# Recognition of a thioredoxin family protein by a nanobody

The target was a thioredoxin family protein from Acinetobacter, and the binder was a 121-residue nanobody (VHH).

Target sequence: MSEITVLTLDNFSSAIRGEDHLDEQIAIIFFSASWCQPCKNMKLVFQKAVENMSGSKVNFGIVDIAQSPNLAQQYGIKSVPSIAIFKASELVKVIAGETTFSHLMDEFKQVFNEVR

Starting nanobody: DVQLQESGGGSVQAGGSLTLSCTASGLVSSIYFSGWYRQAPGKERELIATIFSDGAITYKDSVQGRFIITRDNTGDNTKSTVTLQMNRLKPEDTAVYYCNTFSKKTLEFTWGQGTRVTVSS

Structure prediction before any mutation:
């Protein structure tokens, strides 16, 4: 079963940094609210993407913006659902709103293929 | 949609008090939570207090016991005012203070313009 970690202030830094020794760690974080229907729809898309990336060294996480609104503010997340992509602890892309599985995977591939 | 208007900033001596207000208008029944943030010179903006539509409240440890967040909604739901009562102010509380709201209708955060608080020693 693919694992998506619930993130708060306590564990967010570790999730985007990974095992602390990887300067190429990718973390993909889904900002959501549990009651929000577009977020529920996007969660299914996100879960499918996580399963499709089984075996990768990507950290997957979810933030509840009601529980952790400060994380949303800190990274400039203006709405939900949103997916934030980090590379080497640095935010490199935010995908706002609902999107398709195909588009989401294309965005991930762009981040994976970017030259340092 | 929700529109925010902040007020109440100013200068005060250490040990003094100030009250900040953030009045939301528009579709205020859609507000899920409101928060107060501050940004001190040279620092990142930080969340200091949150109030939820069900009345739940959280505070950052550095303001716990000194700051009090409250909300007063008009009976017709045309306005919601979130107030931050700041007591026993310290020079470290000097910052620009911002309110925000999160709407469960638009699924977006809305920010106020900021109001400056200066605490002199």
């Amino acid at each position: 079963m693919s694992e998506i970690t619930v993130l708060t202030l306590d564990n967010f830094s570790s999730a985007i940094r990974g095992e602390d020794h990887l300067d190429e760690q990718i973390a993909i974080i889904f900002f959501s609210a549990s009651w929000c229907q577009p977020c529920k729809n996007m969660k299914l898309v996100f879960q499918k993407a996580v399963e499709n990336m089984s075996g990768s060294k990507v950290n997957f996480g979810i933030v509840d913006i009601a529980q952790s609104p400060n994380l949303a503010q800190q990274y400039g997340i203006k709405s939900v659902p949103s997916i934030a992509i980090f590379k080497a602890s640095e935010l490199v892309k935010v995908i706002a709103g609902e999107t398709t599985f195909s588009h989401l995977m294309d965005e991930f591939k762009q981040v994976f293929n970017e030259v340092r | 949609d929700v529109q925010l208007q902040e007020s109440g900033g100013g200068s005060v001596q250490a040990g003094g008090s100030l009250t900040l207000s953030c009045t939301a208008s528009g579709l205020v029944s859609s507000i899920y939570f409101s928060g107060w943030y501050r940004q001190a010179p040279g620092k990142e903006r930080e969340l200091i207090a949150t109030i939820f539509s069900d009345g739940a409240i959280t505070y950052k440890d550095s303001v716990q016991g000194r700051f009090i967040i409250t909300r007063d909604n008009t009976g017709d739901n045309t306005k919601s005012t979130v107030t931050l009562q700041m007591n026993r102010l310290k020079p470290e509380d000097t910052a620009v203070y911002y309110c925000n709201t999160f709407s469960k209708k638009t699924l977006e955060f809305t920010w106020g313009q900021g109001t400056r608080v200066t605490v002199s020693s």

The site on the target comprised W35, C36 and P38, a loop and helix between I65 and Q74, and the loop from I77 to V80. Numbering is sequential along each chain and follows no antibody scheme. All structures and binding effects were computed, not measured. Each candidate was made from, and compared with, the best design so far, called the baseline.

## 1. Y32->N, F33->Y and F109->H

In the starting nanobody, Y32 lay against target W35, and F33 against I65, A66 and P69. F109 touched target I65, A72 and K78, sharing a backbone hydrogen bond with K78. With all three mutated, predicted affinity decreased sharply. No reliable pose emerged; the added polarity may have weakened hydrophobic packing.

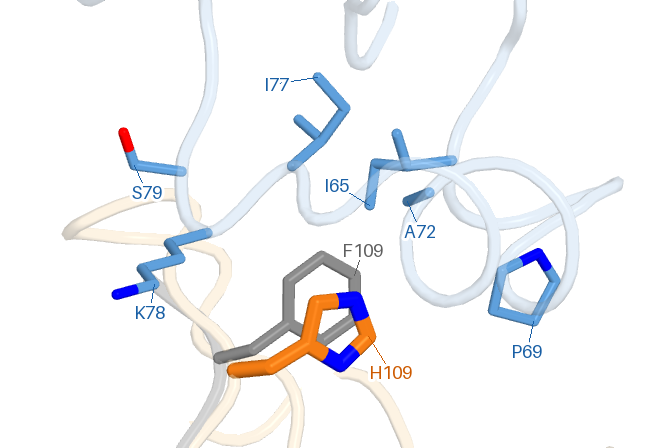
F109->H overlaid on the baseline pose near target I65, A72 and K78, with the old side chain gray, the new orange and target residues blue. Here and below, any dashes link polar atoms that lie close in one sampled model; the discussion ignores those that don't recur across predictions.

## 2. Y32->F, L107->Y and F109->L

Binder Y32 and F109 changed again, now with L107, a CDR3 residue that touched target W35, C36 and P38 and paired its backbone with V80. This candidate was a far poorer predicted binder and could not be placed with confidence. Hydrophobic character was largely preserved, suggesting that shape also mattered.

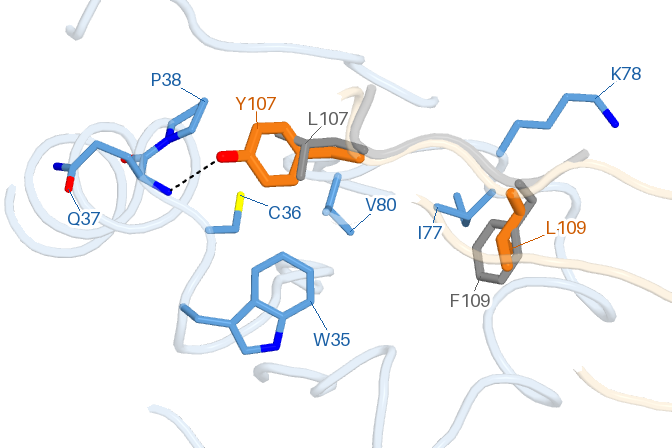
L107->Y and F109->L with target W35, P38, K78 and V80.

## 3. F109->G

This mutation removed the CDR3 ring that rested on target I65, A72 and K78. It was computed to be strongly unfavorable, and the pose became uncertain. Glycine probably left a cavity and loosened the backbone that bonded to K78.

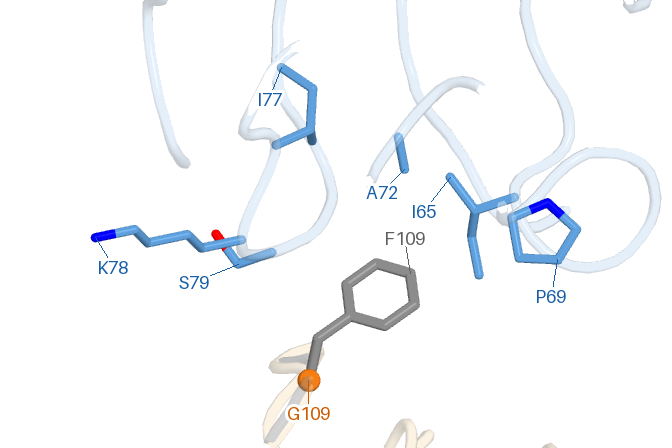
F109->G overlaid on the baseline pose beside target I65, A72 and K78.

## 4. F102->M

F102, also in CDR3, bridged target W35, I65 and V80. Methionine had a large negative predicted effect. The complex was not reliably modelled, but a flexible chain plausibly spanned these nonpolar residues less well than a flat ring.

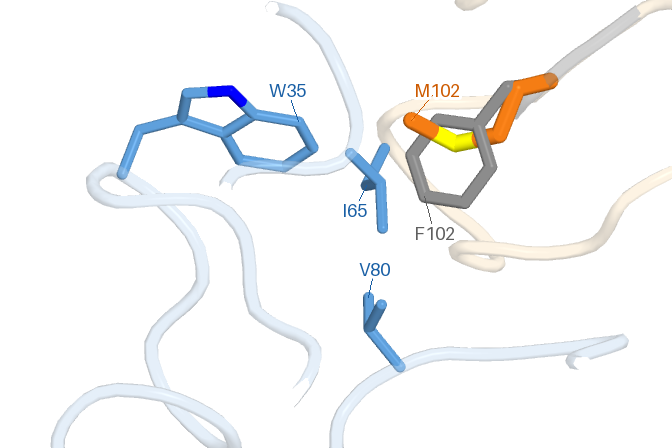
F102->M on the baseline pose among target W35, I65 and V80.

## 5. Y32->S, L107->R and F109->L

Binder Y32 and L107 both contacted target W35, while F109 met I65 and A72. Replacing them greatly decreased predicted affinity and left no dependable pose. Arginine may have been ill suited to a nonpolar patch, although its effect was not isolated.

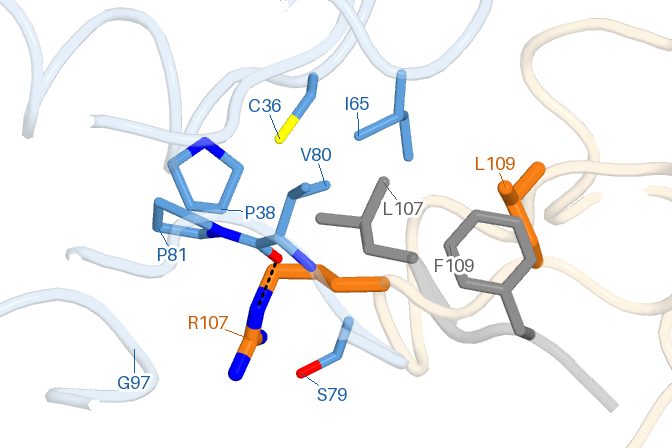
L107->R and F109->L near target C36, P38, I65 and V80.

## 6. F52->S

In CDR2, F52 leaned on target A66. The serine candidate was a much poorer predicted binder, with an unresolved pose. Serine was probably too small to cover the alanine.

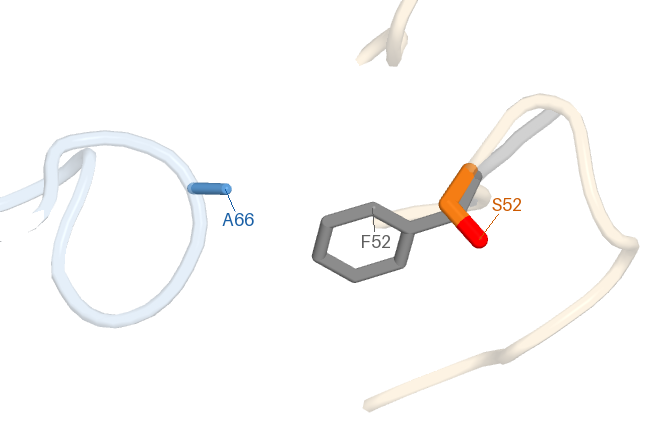
F52->S on the baseline pose beside target A66.

## 7. F33->L, L107->G and F109->I

Binder F33 and F109 shared target I65, and L107 covered the patch around W35 and V80. The combined mutations were computed to be highly unfavorable. No trustworthy pose remained, perhaps because losing two rings and a leucine side chain removed too much packing surface.

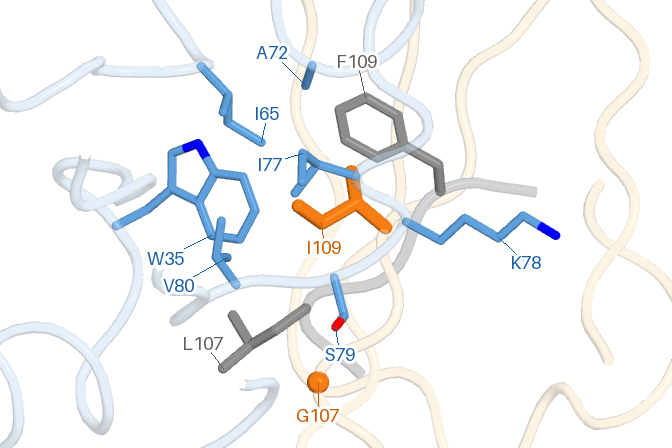
F109->I and L107->G with target W35, I65, A72 and V80.

## 8. F52->Y

This mutation added a hydroxyl to the CDR2 ring that touched target A66. Predicted affinity increased, and the candidate became the baseline. Y52 formed a hydrogen bond to the A66 backbone, the likely source of the gain: even a nonpolar residue offers polar partners in its main chain.

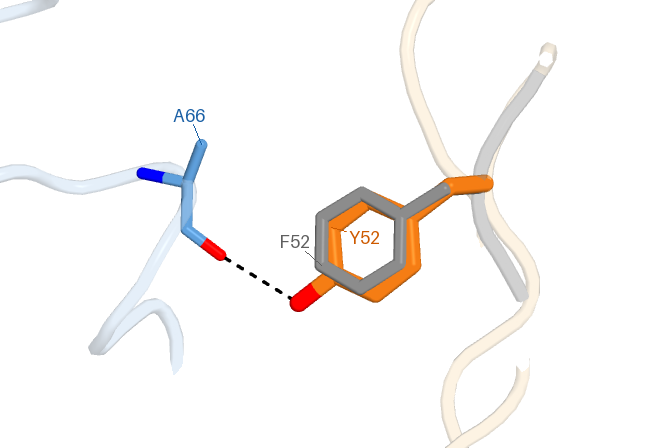
F52->Y beside target A66.

## 9. F33->Y, F102->W and F109->R

These three binder phenylalanines converged on target I65. The predicted effect of replacing them was strongly negative. The nanobody adopted a different pose, with backbone groups of target N52 and S54 hydrogen bonding to the new residues. Larger or more polar side chains presumably no longer fitted around I65.

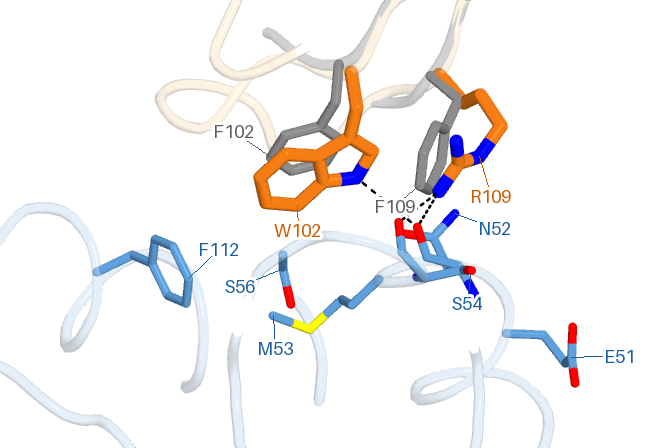
F109->R and F102->W near target N52, M53, S54 and S56, with the old binder overlaid on the candidate's pose.

## 10. F33->M

F33, in CDR1, covered target I65, A66 and P69. With methionine, predicted affinity was essentially unchanged, and the baseline kept F33. M33 reached the same residues, suggesting that this patch did not require an aromatic ring.

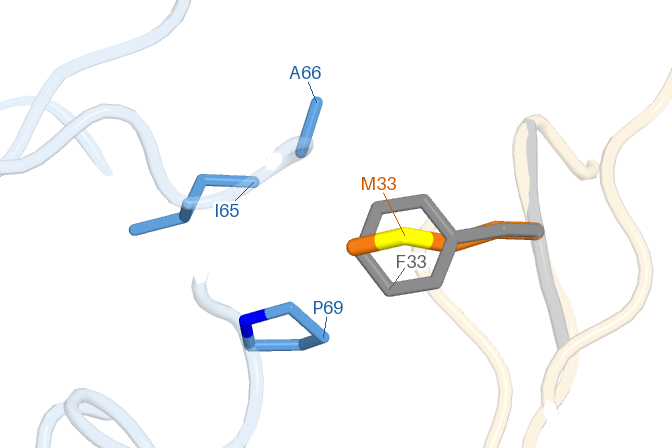
F33->M against target I65, A66 and P69.

## 11. S34->A

S34, in CDR1, made no persistent contact with the target. Alanine was computed to be strongly unfavorable. It made no lasting contact either, so the contacts did not explain the loss.

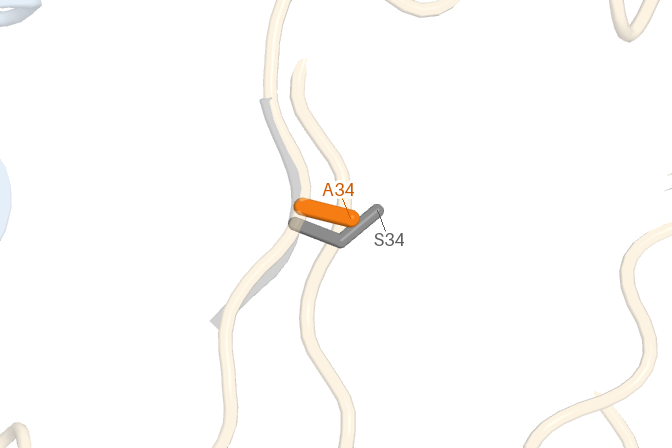
S34->A, with no target residue near enough to be drawn.

## 12. F33->K

Lysine replaced the binder ring lying over target I65, A66 and P69. Predicted affinity decreased steeply, and no credible pose was found. Since the similarly flexible methionine was tolerated, the likely cost was burying a charge against nonpolar residues.

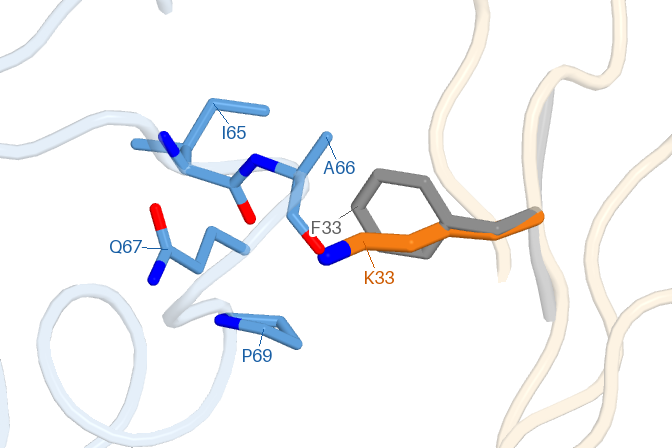
F33->K on the baseline pose near target I65, A66, Q67 and P69.

## 13. F102->L

Leucine replaced the CDR3 ring between target W35, I65 and V80. The result was a far poorer predicted binder whose placement was uncertain. As with methionine here, hydrophobicity alone seemed insufficient.

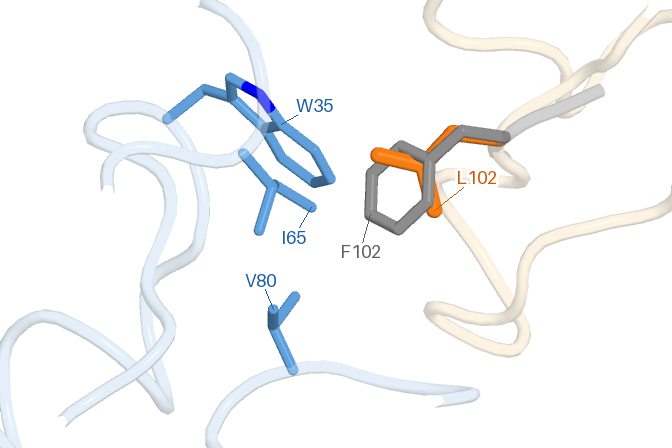
F102->L among target W35, I65 and V80.

## 14. F33->M, S34->A and T58->K

Of these binder residues, only F33 consistently touched the target, at I65, A66 and P69. Together the mutations had a positive predicted effect, and all three entered the baseline. M33 preserved the packing, A34 had no stable contact, and K58 in CDR2 grazed target Q67.

Individually, F33->M had been neutral and S34->A strongly unfavorable in the predictions. Lysine may have helped, or the adjacent CDR1 mutations may have accommodated each other; T58->K was never tested alone.

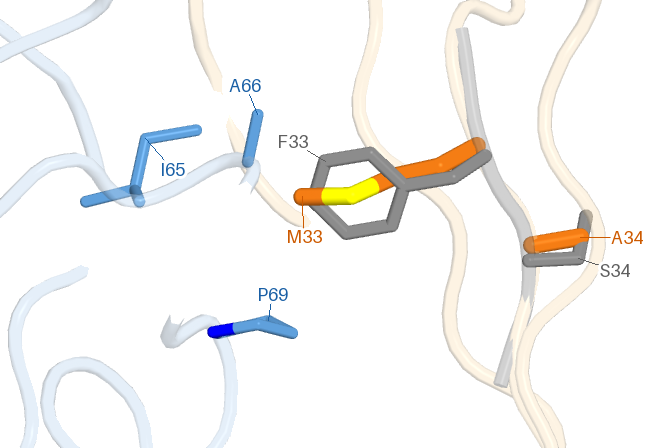
F33->M and S34->A with target I65, A66 and P69.

## 15. F102->V

Binder F102, in contact with target W35, I65 and V80, was shortened to valine. Predicted affinity decreased greatly, without a convincing pose. The short, branched side chain probably could not reach across the patch.

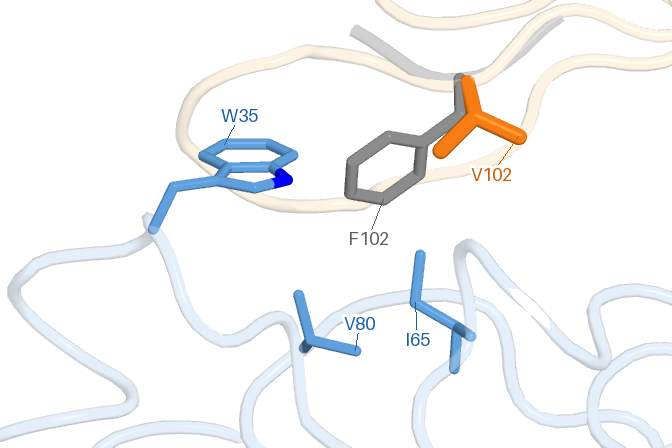
F102->V on the baseline pose near target W35, I65 and V80.

## 16. M33->L, K104->M and F109->Q

Binder M33 and F109 flanked target I65, and K104 lay against W35. This candidate was computed to be very unfavorable, and its contacts could not be assigned. Loss of the F109 ring was a plausible cause, given candidate 3, but the other mutations may have contributed.

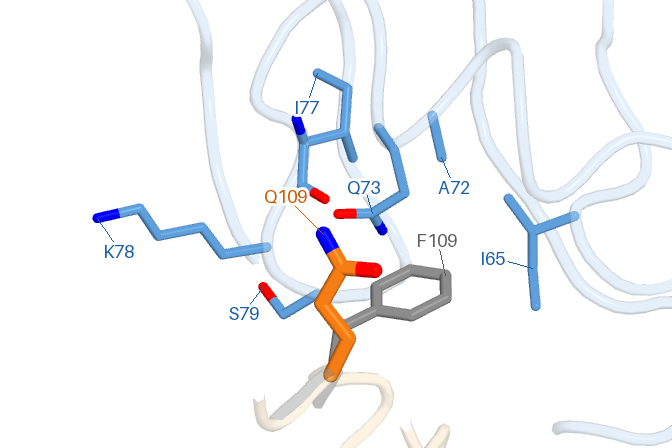
F109->Q on the baseline pose beside target I65, A72 and K78.

## 17. N100->S

N100, in CDR3, had no regular partner on the target. Serine gave a better predicted binder and was carried forward. S100 itself made no stable contact, but binder L47 regained packing against target P69, and F109 now reached P69 too. The smaller residue may have let the surfaces settle closer.

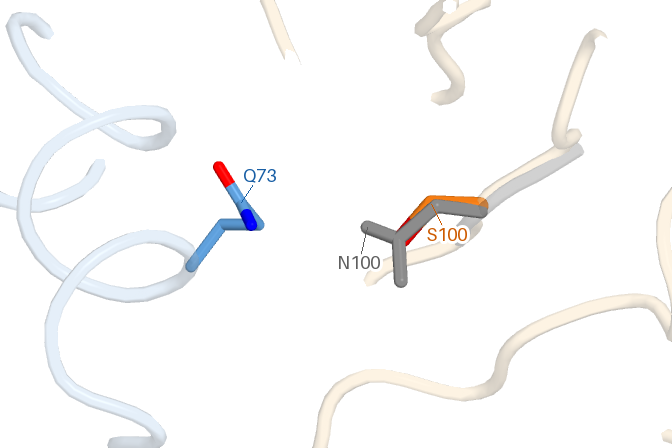
N100->S near target Q73.

## 18. L107->M, E108->K and F109->L

This CDR3 segment ran along the target loop, with L107 and F109 backbone-bonded to V80 and K78, and E108 brushing K78 and S79. The predicted effect was large and negative. No pose was well supported. Altered packing, or repulsion between the new lysine and target K78, could have disturbed the pairing.

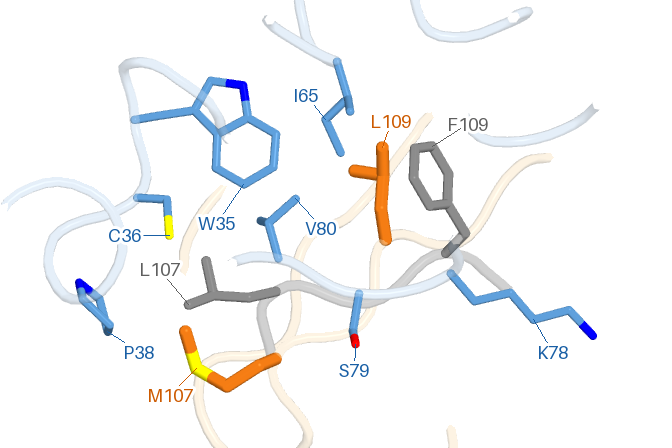
L107->M and F109->L with target W35, I65, K78 and V80.

## 19. Y52->T

Binder Y52 hydrogen bonded to the backbone of target A66. With threonine, predicted affinity decreased sharply. T52 kept no steady contact, suggesting that a hydroxyl was useful only with the reach of the ring.

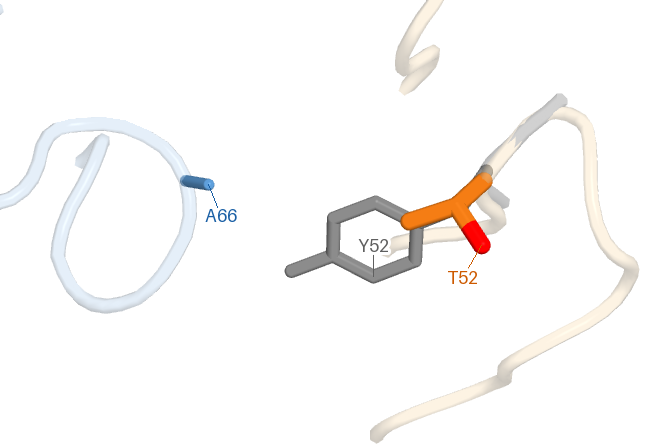
Y52->T beside target A66.

## The resulting design and what the predictions favor

Candidate 17 was the best overall, carrying F33->M, S34->A, F52->Y, T58->K and N100->S. It was a far better predicted binder than the starting nanobody. In its confidently modelled interface, binder K58 hydrogen bonded to target Q67, and Y32 touched A66 as well as W35.

Final nanobody: DVQLQESGGGSVQAGGSLTLSCTASGLVSSIYMAGWYRQAPGKERELIATIYSDGAIKYKDSVQGRFIITRDNTGDNTKSTVTLQMNRLKPEDTAVYYCSTFSKKTLEFTWGQGTRVTVSS

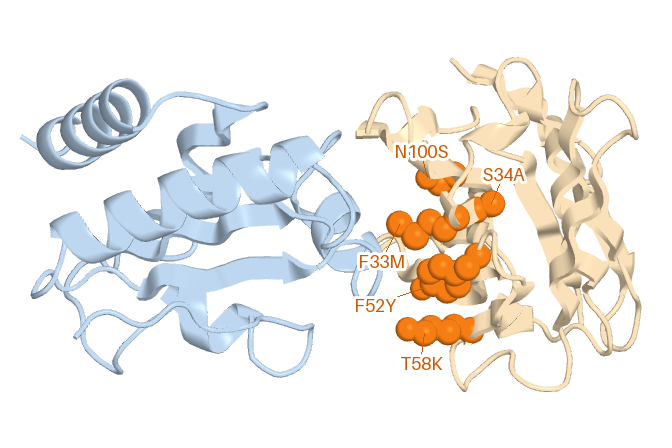
The final complex, with the target pale blue, the binder pale orange and the mutated side chains as orange spheres.

The predictions favored a closely fitted nonpolar CDR3. Phenylalanine at 102 covered target W35, I65 and V80, and phenylalanine at 109 covered I65, P69 and A72. The backbones of binder L107 and F109 paired with target V80 and K78, although L107 was never mutated alone. Framework Y37, R45 and W111 against target Q73, and L47 against P69 and N70, completed the interface but went untested.

Elsewhere on the binder, they favored methionine or phenylalanine at 33, tyrosine at 52 to reach the target backbone, and a small serine at 100. A34 and K58 were supported only together with M33. They disfavored aliphatic replacements for F102, removal of the F109 ring, lysine at 33, short side chains at 52, and S34->A by itself.